Target, a bacterial DUF1963 domain-containing protein: MIKCNLISKISIFSDSNVIGRIGGNIPEFFLDKLDDIQGYKFYLTVQNPDDGHEYITIVIPERYDDMIDNNIYPNCSVKVITHNFSDESNNDAFTIKHINKAAIVGYDKVESEEFDFITKTEEARLIQSEDYYLDALQKDGYQFFMQIDEDYYPDALLDGDYIFGYGALYLYKKISGGNTIAGFWQYS

Starting design, a 65-residue minibinder: MTKQEQYKLLVDQYAAIIEAVEDPEERIRLYKKSFILSKEFWEDIKDIEDEEEIARKREEYLKLL

Predicted starting complex, target first:
Amino acid sequence: MIKCNLISKISIFSDSNVIGRIGGNIPEFFLDKLDDIQGYKFYLTVQNPDDGHEYITIVIPERYDDMIDNNIYPNCSVKVITHNFSDESNNDAFTIKHINKAAIVGYDKVESEEFDFITKTEEARLIQSEDYYLDALQKDGYQFFMQIDEDYYPDALLDGDYIFGYGALYLYKKISGGNTIAGFWQYS
Amino acid sequence: MTKQEQYKLLVDQYAAIIEAVEDPEERIRLYKKSFILSKEFWEDIKDIEDEEEIARKREEYLKLL
């Protein structure tokens, strides 16, 4: 049986097949829902590979303590919000200034050993293989969905520090379908 | 070496030190410390253009772990 991954990449050039954006301002969807993201900064928004009408927006807690101390479900402080397609707004109050806005392009079907910026695959490729990352997710019926790896940022994307400490974010979904959440993130 | 490459080197150097630590609670403490120090390193070098000065800063930060 041949296993395949779906991948997406960050592109800093003019592009076709744009399915999302890293950096820049919050999507317009949030302009009448700012309370939902107070205390957060906008990281990226990307089309759900399983539902072309749904976008997945990821926001990062502003406080370093919240970020580093709360990196594992059920207490993962990274927030995931799903919504229909939404254009970039003019509100820069939630913008991570050191991310140079770029397109996310894809999804492309590739061999199961190939990973990129966003990789949907059956098994997470962990940085640390510790069981405590997975225990609560498995008990609560969450299945690995896709991961986001900072190893694949193009040069010049960041004028500052890495969001996950040169690490990765792991997204999970209920087996019954529905909610996408941040399961955990790992740092290098 | 670029600022990005200096940052990656610092993170890799921190990771190598931390991986040698046997106590899991101490490794967690050091990973948190390295995360904070890495952010401070970026703040210190963001306006520096001299590559040798940036490398000296990286060496200084490496000693702070």
């Amino acid at each position: 049986m041949i296993k395949c991954n779906l991948i997406s990449k960050i592109s800093i050039f003019s592009d076709s097949n744009v399915i999302g954006r890293i950096g820049g301002n919050i999507p317009e969807f949030f302009l009448d829902k700012l309370d939902d993201i107070q205390g957060y900064k906008f990281y990226l928004t990307v089309q759900n590979p399983d539902d072309g009408h749904e976008y997945i927006t990821i926001v990062i807690p502003e406080r370093y303590d919240d970020m580093i101390d709360n990196n594992i479900y059920p207490n993962c402080s990274v927030k995931v919000i799903t919504h229909n397609f939404s254009d970039e707004s003019n509100n820069d109050a939630f913008t991570i200034k050191h991310i140079n806005k770029a397109a996310i392009v894809g999804y492309d079907k590739v061999e199961s050993e190939e990973f990129d910026f966003i990789t949907k695959t059956e098994e997470a490729r962990l940085i640390q293989s510790e069981d405590y990352y997975l225990d609560a997710l498995q008990k609560d019926g969450y299945q690995f969905f896709m991961q986001i790896d900072e190893d694949y940022y193009p040069d010049a994307l960041l004028d500052g520090d890495y969001i996950f400490g040169y690490g990765a974010l792991y997204l999970y979904k209920k087996i019954s379908g529905g909610n996408t959440i941040a399961g955990f993130w790992q740092y290098s | 070496m670029t600022k990005q490459e200096q940052y990656k080197l610092l993170v890799d150097q921190y990771a190598a030190i931390i991986e040698a630590v046997e106590d899991p609670e101490e490794r967690i403490r050091l990973y948190k410390k390295s995360f904070i120090l890495s952010k401070e390193f970026w703040e210190d070098i963001k306006d520096i253009e001299d590559e040798e000065e940036i490398a000296r800063k990286r060496e200084e930060y490496l000693k702070l772990l």

The target site combines helical residues such as Y64, I68 and D69, strand residue W185, and loops around E130, D155 to Y166, and Y187. Mutations always refer to the binder, and the starting design is the first lead. None of these binders has been made or tested; all structures and binding effects are computed.

What does R27K+I28K do? In binder helix 2, R27 grazes target E130, while I28 has no steady partner.

Prediction: The mutant ranks about level with the start and is not kept. K27 forms a salt bridge with E130 and K28 brushes target Y132 and Y187, with no evident net gain.

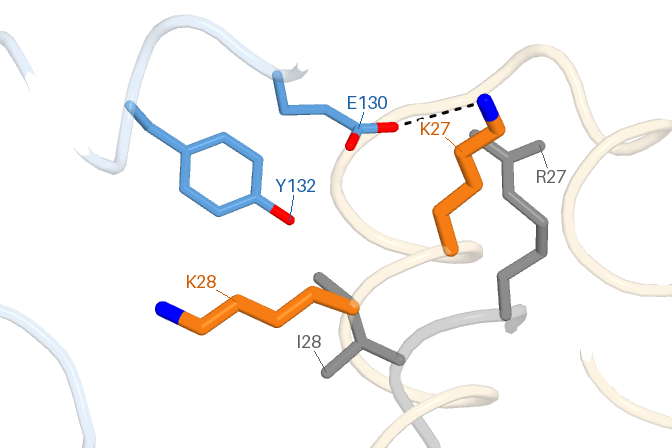
R27K+I28K near target E130 and Y132, with old side chains gray, new ones orange and target residues blue. Here and below, any dashes link polar atoms that lie close in one sampled model; the description keeps to bonds found in a majority of the models.

How does F35Y fare? F35, in helix 2, rests against target I68, F164, G165 and W185.

Prediction: It is predicted to boost binding and becomes the current lead. Tyrosine keeps that packing, reaches target M67 and hydrogen-bonds to the target's I163 backbone. Its hydroxyl probably supplies a polar anchor within a largely hydrophobic patch.

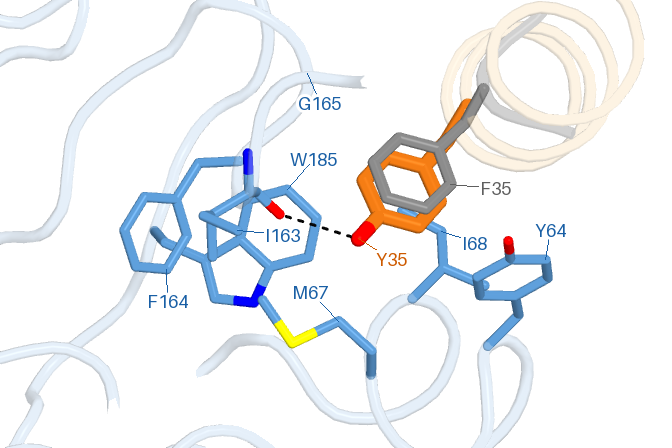
F35Y among target I68, I163, F164 and W185.

What about I28K alone? In the current lead, I28 lies against target Y132.

Prediction: The change is predicted to be harmless, but is not adopted. Lysine also leans on Y132, suggesting that its hydrocarbon stem can replace isoleucine.

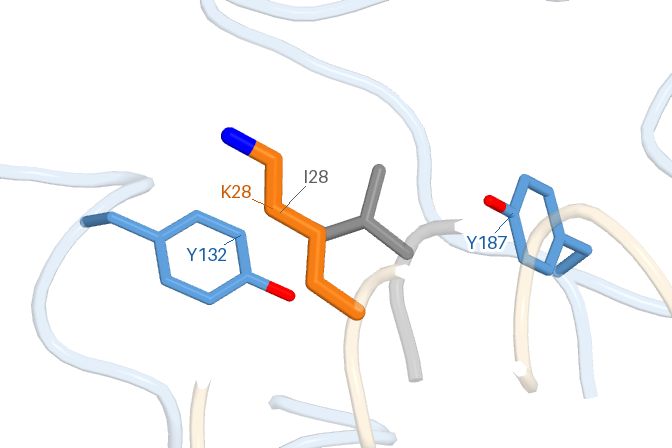
I28K beside target Y132 and Y187.

What follows from R27K+Y35E? R27 now forms a salt bridge with target E130, and Y35 occupies the hydrophobic patch.

Prediction: This mutant ranks far worse, and no reliable binding pose emerges. Since R27K was tolerated earlier, suspicion falls on glutamate, which replaces a ring with a charge in nonpolar surroundings.

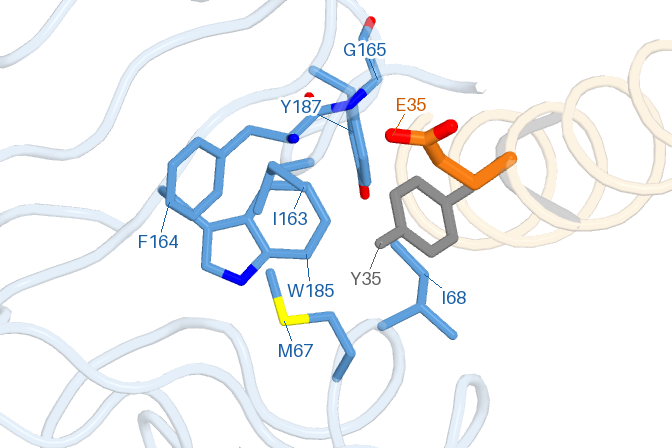
Y35E overlaid on the lead's pose, near target I68, F164 and W185.

How does Y31I compare? Y31, in helix 2, hydrogen-bonds to target Q128 and packs against both Q128 and Y187.

Prediction: It ranks lower, and its placement on the target is uncertain. Short, branched isoleucine presumably lacks the reach and polar tip this position uses.

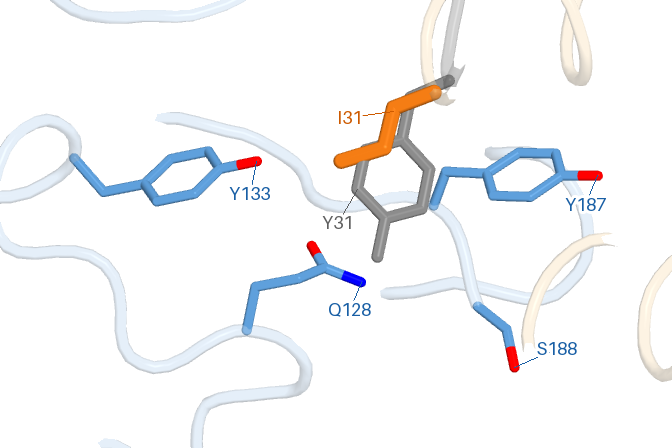
Y31I near target Q128 and Y187.

What happens with R27Q+K32Q? R27 pairs with target E130, while K32, also in helix 2, pairs with target D69 and touches I68.

Prediction: The combination is computed to be strongly unfavorable, with no dependable pose. Neutral glutamines cannot form either salt bridge, a plausible cause, though the two effects cannot be separated.

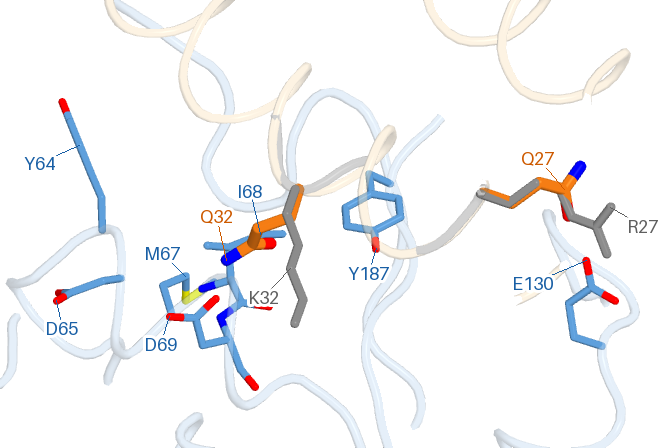
R27Q+K32Q overlaid on the lead's pose, near target I68, D69 and E130.

And R27K by itself, at the salt bridge to target E130?

Prediction: The ranking hardly moves, and R27 stays. Lysine only skims E130, so a firm salt bridge here seems dispensable, at least while the charge remains. This also points to Y35E as the damaging part of R27K+Y35E.

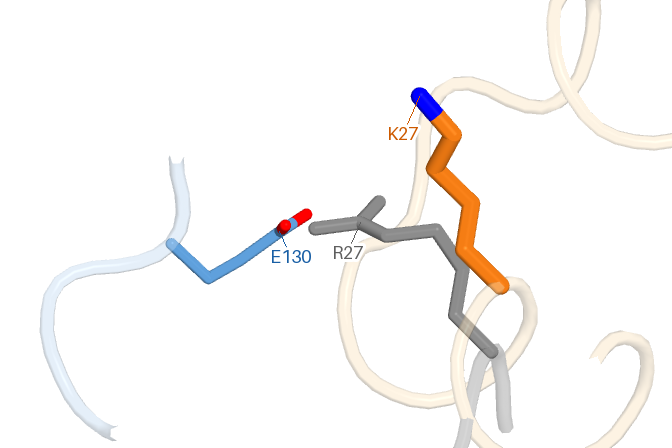
R27K beside target E130.

What does A15H+Y31R do? A15, in helix 1, just reaches target S188, and Y31 contacts target Q128 and Y187.

Prediction: The pair ranks higher and is carried forward. H15 packs against S188 and hydrogen-bonds to its backbone. R31 retains the packing on Q128 and Y187, trading the Q128 hydrogen bond for a salt bridge with target E130. Either mutation, or both, could explain the gain.

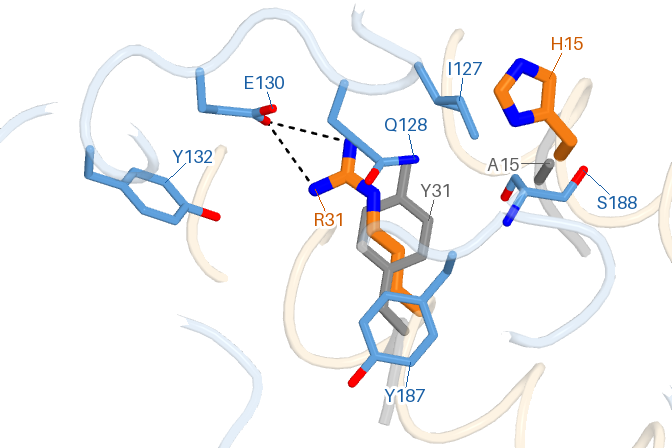
A15H+Y31R near target Q128, E130, Y187 and S188.

Does K39H matter? K39, in helix 2, lies against target D161 and forms a salt bridge with it.

Prediction: The mutant ranks much the same, so K39 remains. Histidine hydrogen-bonds to D161 and packs against it and target Y64, perhaps compensating for the lost charge pair.

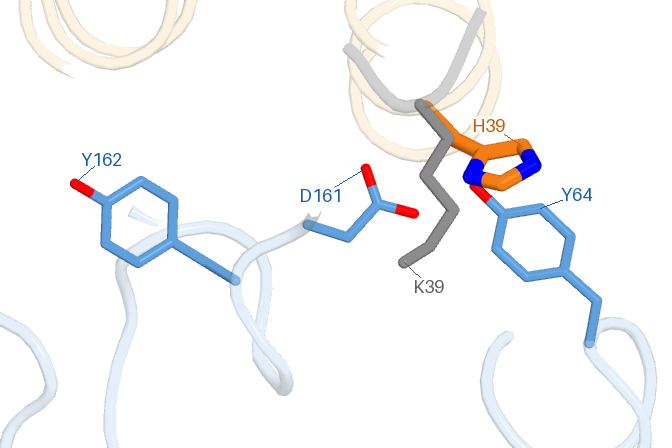
K39H with target Y64, D161 and Y162.

How does D12K fare? D12, in helix 1, makes only glancing contact with target Y166 and S188.

Prediction: It is predicted to be helpful and joins the current lead. K12 merely grazes Y166, so its own contacts explain little. Reversing the charge may suit this acidic site, and elsewhere binder Q4 recovers a hydrogen bond to target Y162.

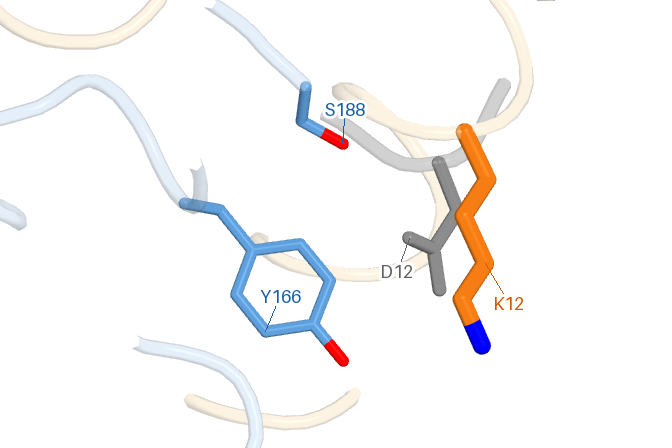
D12K near target Y166 and S188.

What about Q4N+V11A? In helix 1, Q4 hydrogen-bonds to target Y162, and V11 sits against target Y166 and S188.

Prediction: The mutant ranks better, and both mutations are kept. N4 preserves the hydrogen bond and packs against Y162, while A11 keeps only Y166. Binder Y7 now touches target D161, and K12 settles against Y166, although helix 2 loses some contacts. Smaller side chains may let helix 1 seat better, but neither is tried alone.

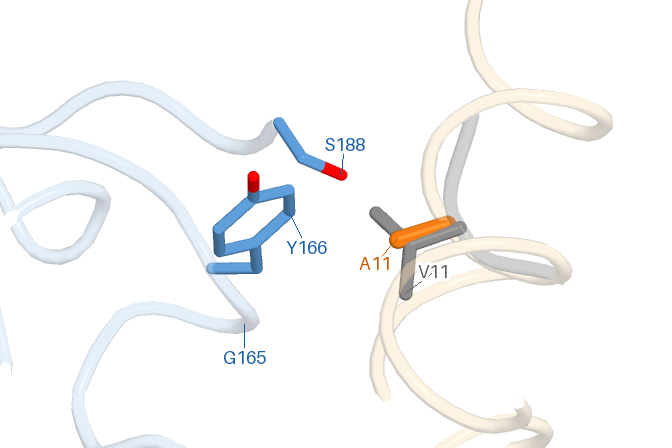
V11A near target G165, Y166 and S188.

What is the effect of K8R? K8, in helix 1, lies along target Y162 and Y166.

Prediction: It is computed to be neutral and is left out. Arginine forms a salt bridge with target D155 and a hydrogen bond with Y162, but binder N4 and Y7 lose some packing, which may cancel the benefit.

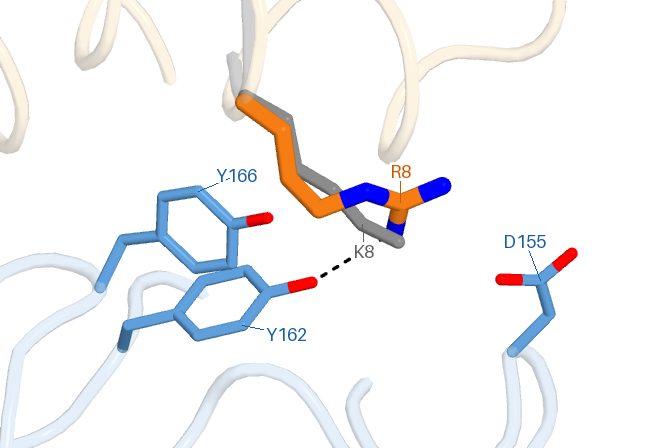
K8R with target D155, Y162 and Y166.

How does Y35I compare? Y35 contacts target I68, F164, G165, W185 and Y187, and hydrogen-bonds to the I163 backbone.

Prediction: It is predicted to diminish binding sharply. Isoleucine retains much of the packing but loses F164 and the hydrogen bond, while binder N4 lets go of target Y162. Phenylalanine also lacked that hydrogen bond, so ring shape probably matters too.

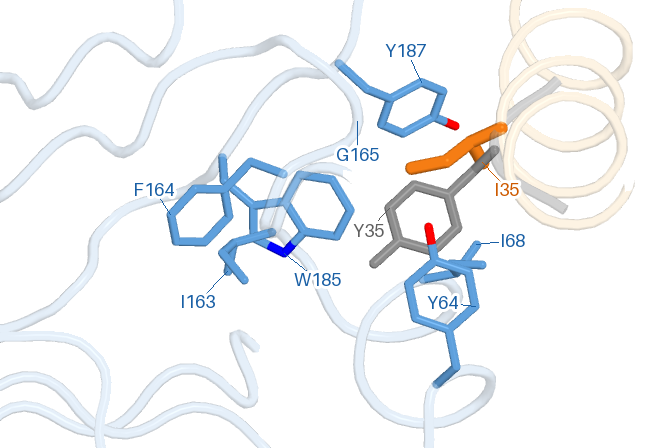
Y35I among target I68, I163, F164 and W185.

What happens with R31W? R31 rests on target Q128 and Y187 and pairs with E130.

Prediction: This mutant ranks far lower. Tryptophan touches the same residues, with a hydrogen bond to E130 replacing the salt bridge. Binder N4 loses target Y162 and binder Y7 loses target D161, so beyond removing a charge, the bulky ring may shift the whole binder.

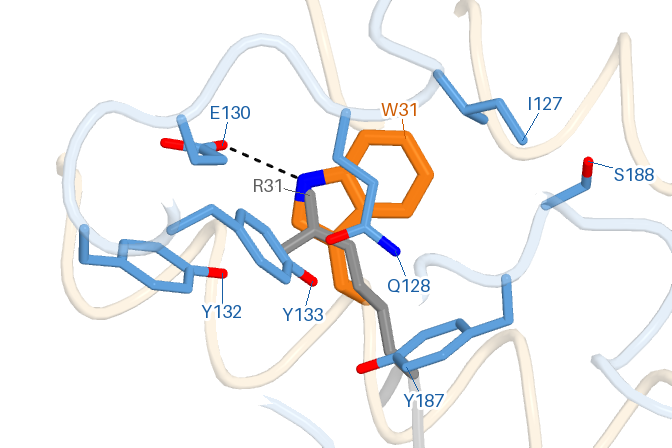
R31W near target Q128, E130 and Y187.

What does W42R do? W42, in helix 2, covers target D159, G160 and D161.

Prediction: It is computed to be favorable and enters the current lead. Arginine still packs against G160 and D161 and adds a hydrogen bond to the G160 backbone. Binder T2 and N4 gain hydrogen bonds to target D155, though N4 loses its bond to Y162. A positive donor plausibly suits this acidic loop, even without a salt bridge.

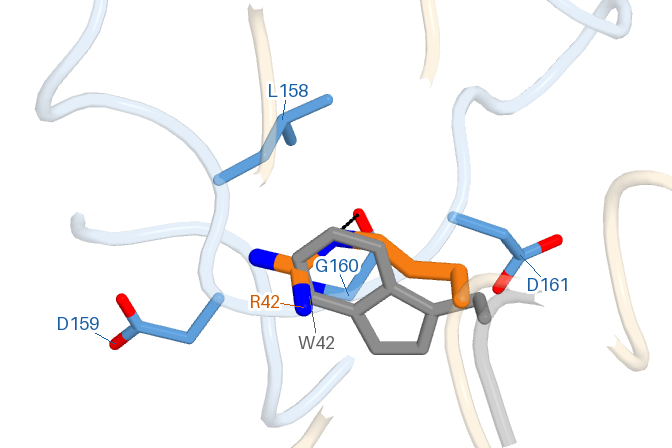
W42R beside target D159, G160 and D161.

How does Y7F fare? Y7, in helix 1, packs against target D161 and Y162 and hydrogen-bonds to the Y162 backbone.

Prediction: It is predicted to be very harmful. Phenylalanine touches Y162 and Y166 but loses D161 and the hydrogen bond, and binder T2 and N4 release target D155. The hydroxyl likely holds this end of the binder in position.

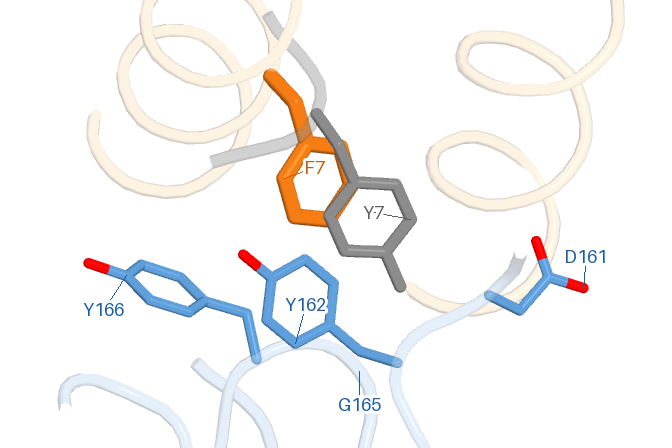
Y7F near target D161, Y162 and Y166.

The best design overall carries Q4N+V11A+D12K+A15H+Y31R+F35Y+W42R. It ranks far higher than the start, and its interface is predicted with confidence.

Final design: MTKNEQYKLLAKQYHAIIEAVEDPEERIRLRKKSYILSKEFREDIKDIEDEEEIARKREEYLKLL

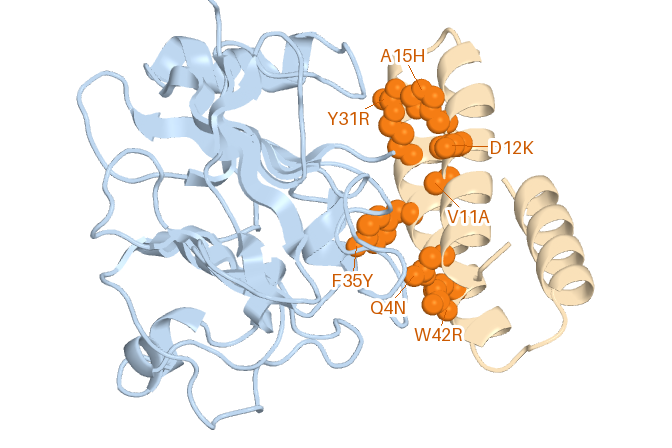
The final complex, with the target pale blue, the binder pale orange and side chains that differ from the start as orange spheres.

For this target, the predictions favor tyrosines at binder positions 7 and 35, each combining ring packing with a hydrogen bond to the target backbone, at Y162 and I163 respectively. Around them, they favor positive side chains facing the acidic surface: R31 and R27 near target E130, K32 near D69, R42 at the G160 to D161 loop, and lysine over aspartate at 12. Along helix 1, they favor small N4 and A11 together, and H15 reaching target S188, though H15 is only tried alongside R31.

Binder positions 8 and 27 tolerate either lysine or arginine, 28 tolerates lysine and 39 histidine, so an added polar contact does not guarantee a higher rank. The predictions argue against removing the hydroxyl at 7, placing glutamate or isoleucine at 35, placing isoleucine or tryptophan at 31, and neutralizing 27 and 32 together.